# Substitutions in a minibinder against a MarR family regulator

The binder covered a mostly helical surface of its target, a bacterial MarR family transcriptional regulator. One part centred on a tryptophan and a histidine, flanked by charged residues, and the other ran along a glutamine-rich helix. All structures and changes in binding described here were computed, and none was measured.

Target sequence: MLQYDFQNSVGYWIHMTARMYDRVMHQELLPEGITHRQCQVLAWLAHEGELSQVDLADRMNIEPPTLVRILDRMERDGLIERQGCPGDRRRKIIRPLPAAQPVWRKLVECFRRVRERATRNLTAEQRRTLQELLQLVQANLSEDEGSKVPDAAARRPRVSEAALPPSPAPLAAVGPAVAAKDS

Starting binder: MLTDEERVEELHRESREYAARNESKPGGRFVRRVLGLIAISALAGDPDDAAHDLRLAMRLFEARNA

Co-folded model of the target and the binder:
Amino acid sequence: MLQYDFQNSVGYWIHMTARMYDRVMHQELLPEGITHRQCQVLAWLAHEGELSQVDLADRMNIEPPTLVRILDRMERDGLIERQGCPGDRRRKIIRPLPAAQPVWRKLVECFRRVRERATRNLTAEQRRTLQELLQLVQANLSEDEGSKVPDAAARRPRVSEAALPPSPAPLAAVGPAVAAKDS
Amino acid sequence: MLTDEERVEELHRESREYAARNESKPGGRFVRRVLGLIAISALAGDPDDAAHDLRLAMRLFEARNA
């Protein structure tokens, strides 16, 4: 049987923690009938108001065809609209619709529950230190100082992947902690 | 004296403006995503924690480009 000593590996603990967080988040979202990727769409729209399809795919660090399938479903469900850009038929602007607001509110509640569960035994100092250390690790992993930087198709994951804790494949749970913009 | 909601909105605005100013610099797309995710997290969390995280991310970006 293959064996590997994970106890002295920061990367192992980051990876496993991200997968566990992802699984719990997915379970919390199931009753709401929305995927984590759809949550990420709403979160970026809450942050920026509207985005081109190209920019949204870049924010989410996913391939454009994958985003199109997600948006097809969300538009069918009345959560978003897509509008052609004047002068550029291939460019579409994505906007949330009013029906997304109550959905988004429920999603924020899910994120709060998972966050509370994940951090309940940490002091405020420990939470702050953990976030600082993870940001430092991300900065180290995203740096390419003095190296050749091939285009995204040829080399490294997009910068957005380097900004998040490592996680398996771009599942819905790889995304950031998602929060509602709700007054 | 800003409400928590107003503080969160200010964090979102600050995130967008900083990212726009730095878009063309090395790592500009990276910092835009990091700051956006921090601001998004403030919608469900403590705005003071998010403000701290935002400042740290900006300091790390600036140190890389110094």

Binder helices 1 and 2 met the target around W44, H47 and R59, while helix 3 followed target R128 through E143. Each variant was built on the baseline, the best design so far, and replaced it only by ranking higher.

## S41T

Binder S41, in helix 2, had no steady partner. With threonine, the ranking was essentially unchanged. The binder shifted and T41 met target P170 and V178, but touching this probably flexible tail brought no evident benefit.

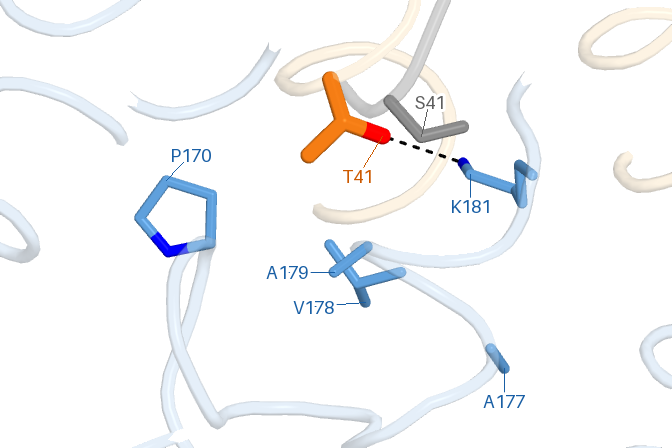
S41T is shown with the old side chain gray, the new one orange, and target residues including P170 and V178 blue. Dashes in these pictures mark polar contacts in a single prediction; the discussion ignores those that don't recur across predictions.

## A39S + I40F

In helix 2, binder A39 grazed target H47, and I40 rested against A43, W44 and H47. The pair ranked far lower. No reliable complex was predicted, so the effects of the added hydroxyl and the larger ring could not be separated.

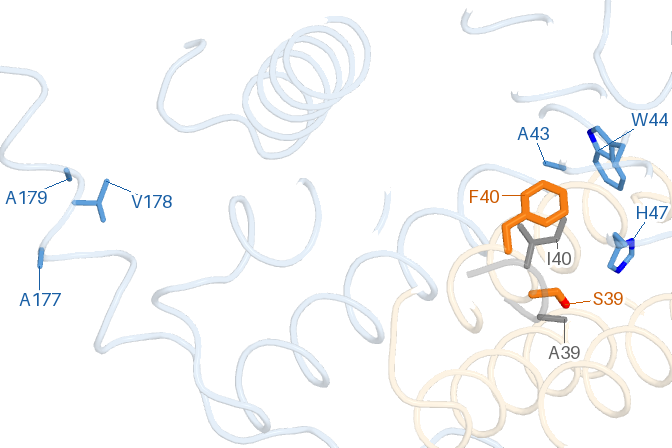
A39S + I40F is shown near target A43, W44 and H47.

## R16H + R29D

Binder R16, in helix 1, hydrogen-bonded to the target H47 backbone and touched E48; R29, in helix 2, formed a salt bridge with target D58. This variant ranked far lower and had no dependable pose. Aspartate probably repelled D58, while histidine may have lacked arginine's reach.

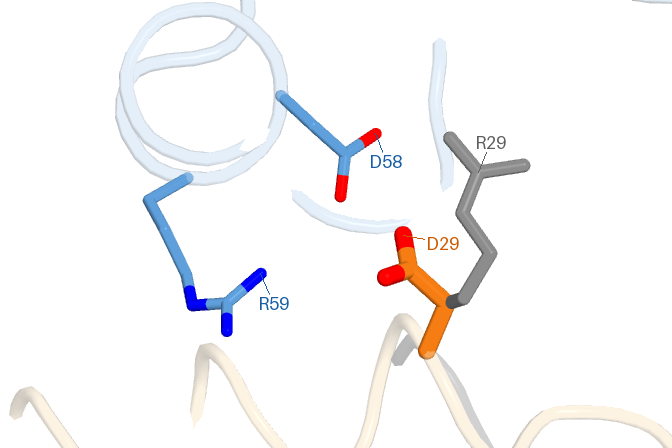
R29D is overlaid on the earlier pose beside target D58 and R59.

## R33W + L60H

Binder R33, in helix 2, bonded to the target R59 backbone and lay against R59 and N61. In helix 3, L60 covered target Q135, L136 and A139. The ranking fell sharply, with no trustworthy placement. Losing either a flexible hydrogen-bond donor or nonpolar packing could have been responsible.

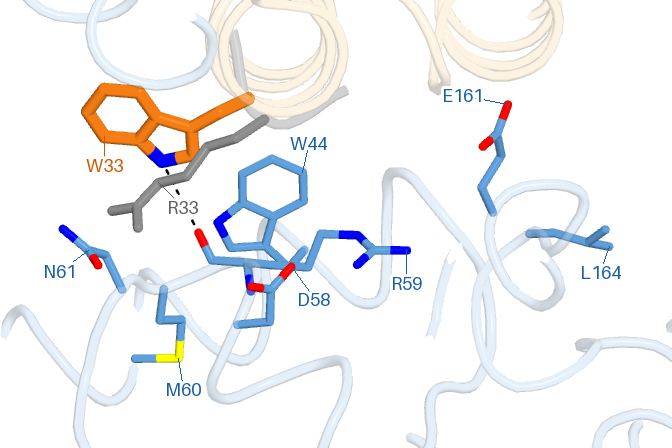
R33W is shown with target W44, D58, R59 and N61.

## A39S

Binder A39, in marginal contact with target H47, was changed alone. Serine ranked far lower and yielded no reliable complex. So faint a contact did not explain the loss; a polar residue with weaker helix preference may have unsettled the binder itself.

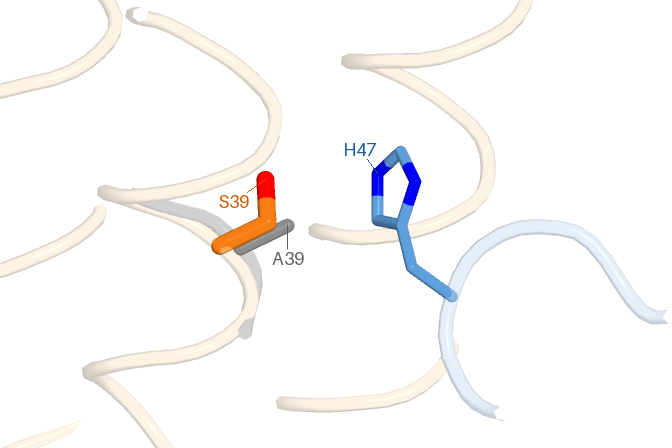
A39S is shown beside target H47.

## R33K + A44E

Binder R33 engaged target R59 and N61, while A44, also in helix 2, brushed V108, R112 and R115. Together the substitutions ranked lower. K33 bonded to target D58 and N61, and E44 met F111, R112 and R115. However, the binder moved and lost its A57 backbone bond to target Q135, which perhaps outweighed the gains.

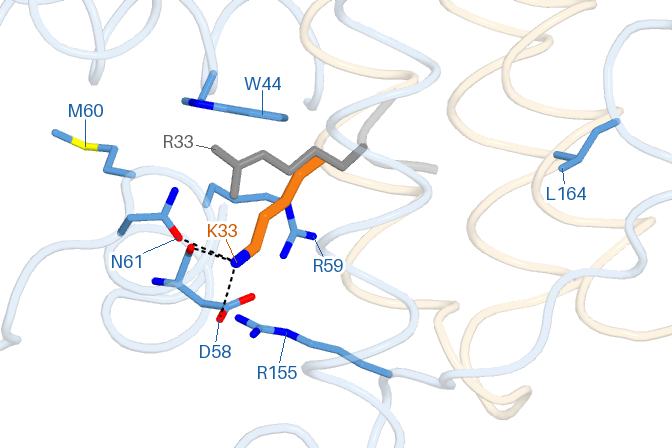
R33K is shown with target D58, R59 and N61.

## H12R

In helix 1, binder H12 lay against target H47 and hydrogen-bonded to it. Arginine ranked lower. It still touched H47 but bonded to the backbone of target A46 and H47 in a shifted pose, suggesting that the compact histidine fitted better.

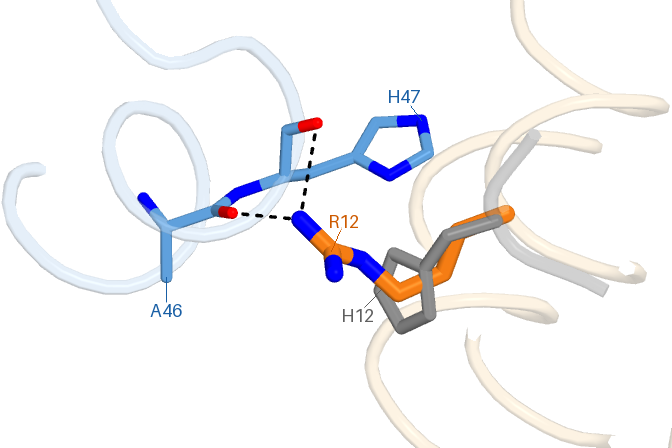
H12R is shown beside target A46 and H47.

## R33L + V34Y

Binder R33 bonded to the target R59 backbone, whereas its neighbour V34 had no consistent contact. The result ranked far below the baseline and could not be placed reliably. Leucine's side chain could not supply that bond, and tyrosine added bulk; either might have mattered.

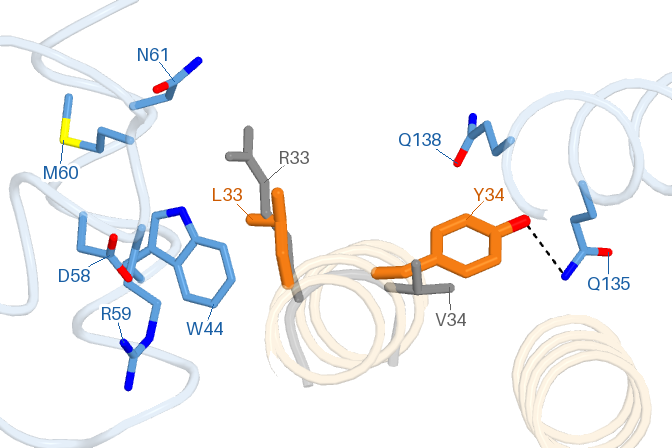
R33L + V34Y is shown with target R59, N61, Q135 and Q138.

## L56F

Binder L56, in helix 3, sat against target E132 and Q135. Phenylalanine ranked higher and entered the baseline. It kept both partners and reached target L136, probably covering more nonpolar surface. The adjusted pose also brought binder R16, F30 and A44 against target H47, A139 and R112, respectively.

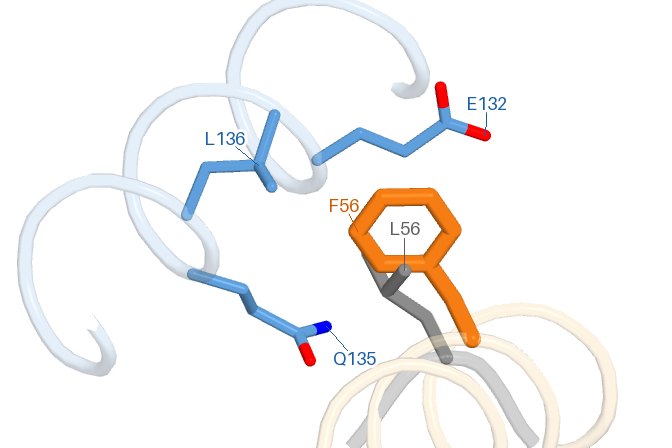
L56F is shown with target E132, Q135 and L136.

## L43D + A44Q

In helix 2, binder L43 made a backbone hydrogen bond to target R112, which A44 also touched. This combination ranked lower. D43 met target V108, while Q44 contacted F111 and R112 and made a backbone bond to R115. Binder R64 lost its bond to target S142. Placing a charge against valine may have been costly.

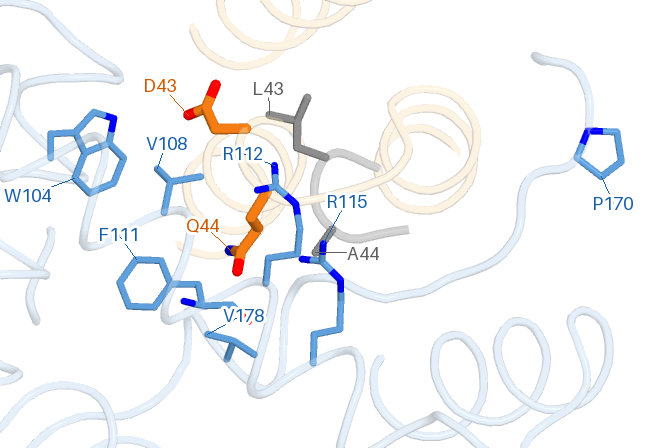
L43D + A44Q is shown with target V108, F111, R112 and R115.

## D53L

Binder D53, in helix 3, touched target Q131 and made a backbone bond to Q135. The variant ranked level with the baseline and was not retained. Both contacts survived a shift in pose, suggesting that neither needed the carboxylate.

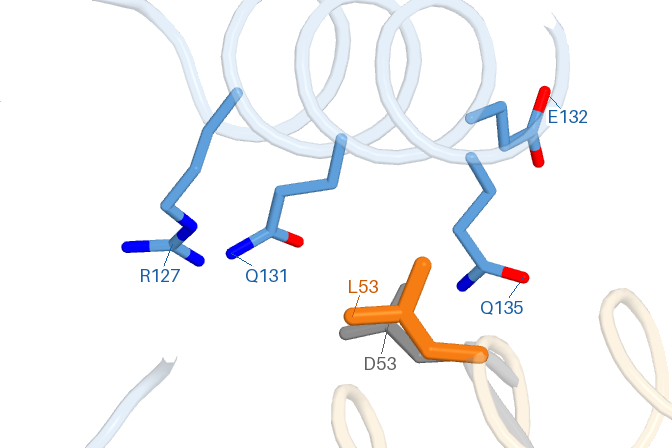
D53L is shown with target R127, Q131, E132 and Q135.

## A39V + L43M

Binder A39 skimmed target H47, and L43 had its backbone bond to R112. A lower ranking followed. V39 still hardly reached H47, while M43 met target A46 and the tail at A172 and A173. Binder S15 and R16 lost interactions with H47, and A57 its bond to target Q135. Branched valine may have suited the helix poorly, though it was not tested alone.

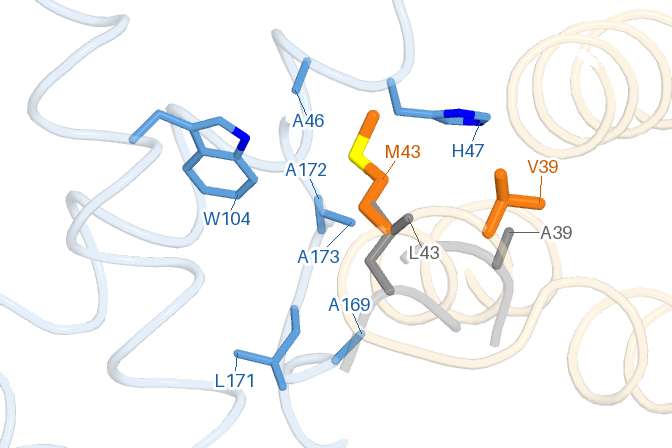
A39V + L43M is shown with target A46, H47, A172 and A173.

## V34Y

In this baseline, binder V34 lightly brushed target Q135 and Q138. Tyrosine ranked far lower. Its ring pressed against both glutamines, but binder S15, F30 and A57 lost interactions with target H47, A139 and Q135, respectively. The extra bulk probably wedged the binder out of position.

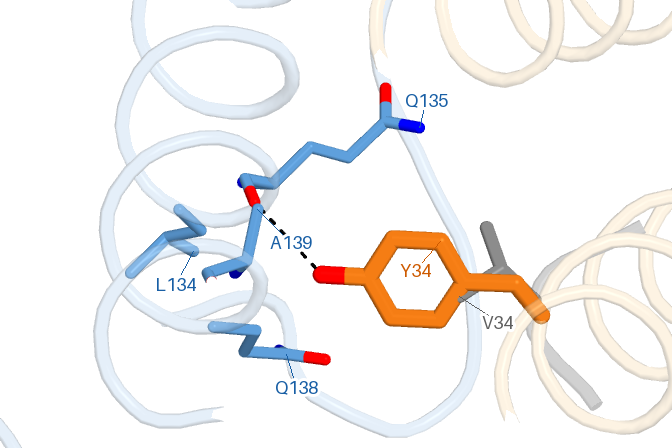
V34Y is shown with target L134, Q135, Q138 and A139.

## I40K + L43Y

Binder I40 occupied the target patch of A43, W44 and H47, and L43 had a backbone bond to R112. The variant ranked much lower, without a credible pose. Burying lysine's charge was a plausible cause, although tyrosine could have contributed.

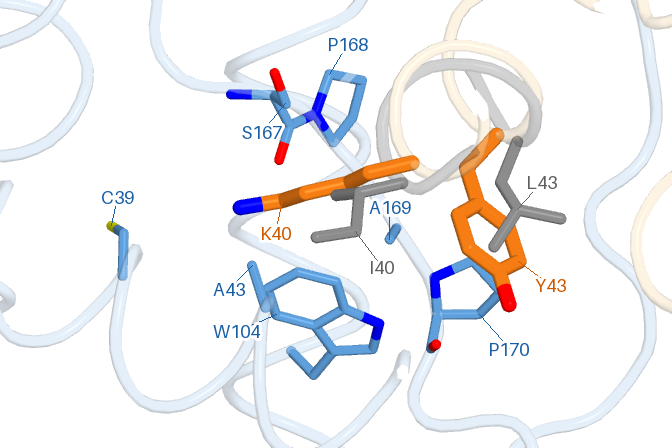
I40K + L43Y is overlaid on the earlier pose near target C39, A43 and W104.

## I40F + R64K

Binder I40 lay on target A43, W44 and H47, while R64, in helix 3, hydrogen-bonded to S142. These substitutions ranked lower. F40 kept the same partners, and K64 bonded to target S142 and the A139 backbone. Elsewhere, binder F30 left target A139, and D53 and A57 lost their bonds to Q135. The larger ring may have displaced the binder.

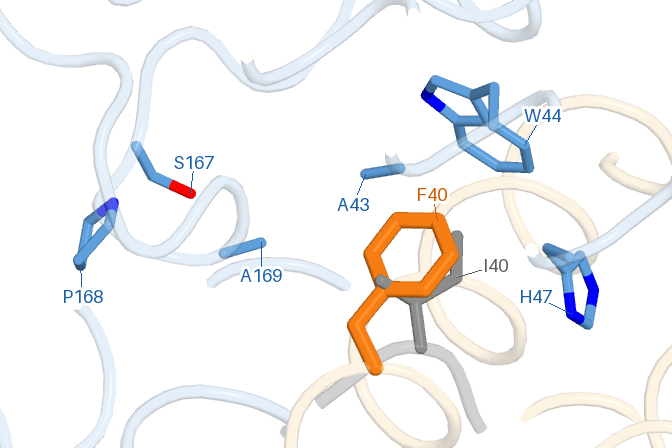
I40F is shown with target A43, W44 and H47.

## S15A + L43M

Binder S15, in helix 1, hydrogen-bonded to target H47, and L43 made its backbone bond to R112. The pair ranked higher and joined L56F in the baseline. A15 only grazed H47, M43 settled against target A46 and W104, and binder A44 took over the backbone bond to R112. Alanine's helix preference or methionine's flexible packing may have helped; the lower ranking of A39V + L43M showed that the accompanying substitution mattered.

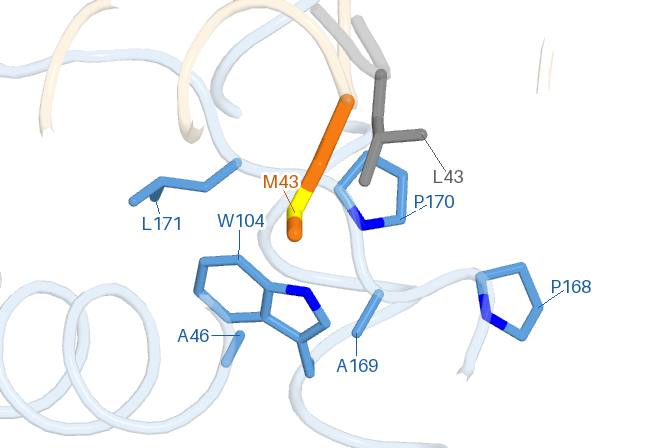
L43M is shown with target A46 and W104.

## F30H + L37N

In helix 2, binder F30 lay against target Q138, A139 and S142, and L37 against W44. This variant ranked higher and became the baseline. H30 kept Q138 and S142 and gained a backbone bond to target D144, while N37 scarcely reached W44. Binder L60 regained target A139. Histidine may have suited the polar surroundings, but neither substitution was isolated.

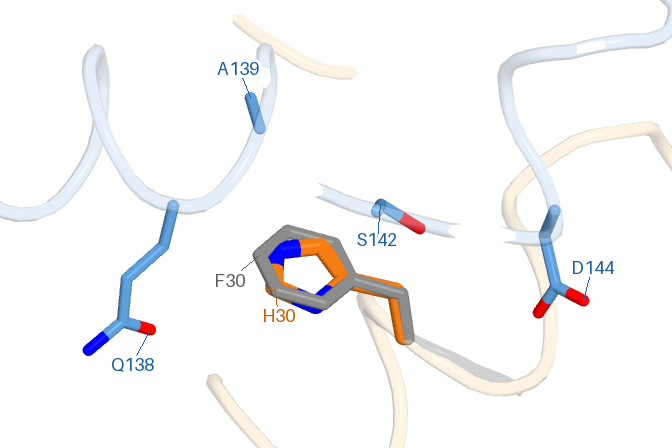
F30H is shown near target Q138, A139, S142 and D144, with the old binder overlaid on the new pose.

## S15A + F30H + L37N + L43M + L56F

The best design overall carried these five substitutions. It ranked far higher than the start, and its interface was predicted with confidence.

Final binder: MLTDEERVEELHREAREYAARNESKPGGRHVRRVLGNIAISAMAGDPDDAAHDLRFAMRLFEARNA

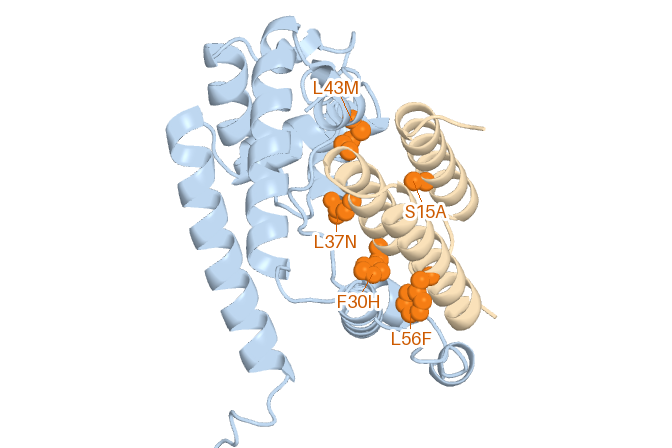
The final complex is shown with the target pale blue, the binder pale orange and the substituted side chains as orange spheres.

## What the predictions favored

Nonpolar packing was favored at binder I40, against target A43, W44 and H47, and at F56 and L60, along the target helix bearing Q135 and L136. The aromatic ring at 56 was the only gain traced to a single substitution. Binder A15 with M43, and H30 with N37, were supported only as pairs.

Around that packing, the predictions favored keeping binder H12 and R16 as hydrogen-bond partners for target H47, and the long, positive R29 and R33 near target D58. Apart from H12, that evidence came from paired substitutions, as did the evidence for I40 and L60.

The predictions argued against tyrosine at binder position 34 and serine at 39 and, less directly, against bulk or charge at 40 and acids at 29 or 43. New local contacts were not enough: several lower-ranked variants gained them while losing the backbone bond between binder A57 and target Q135.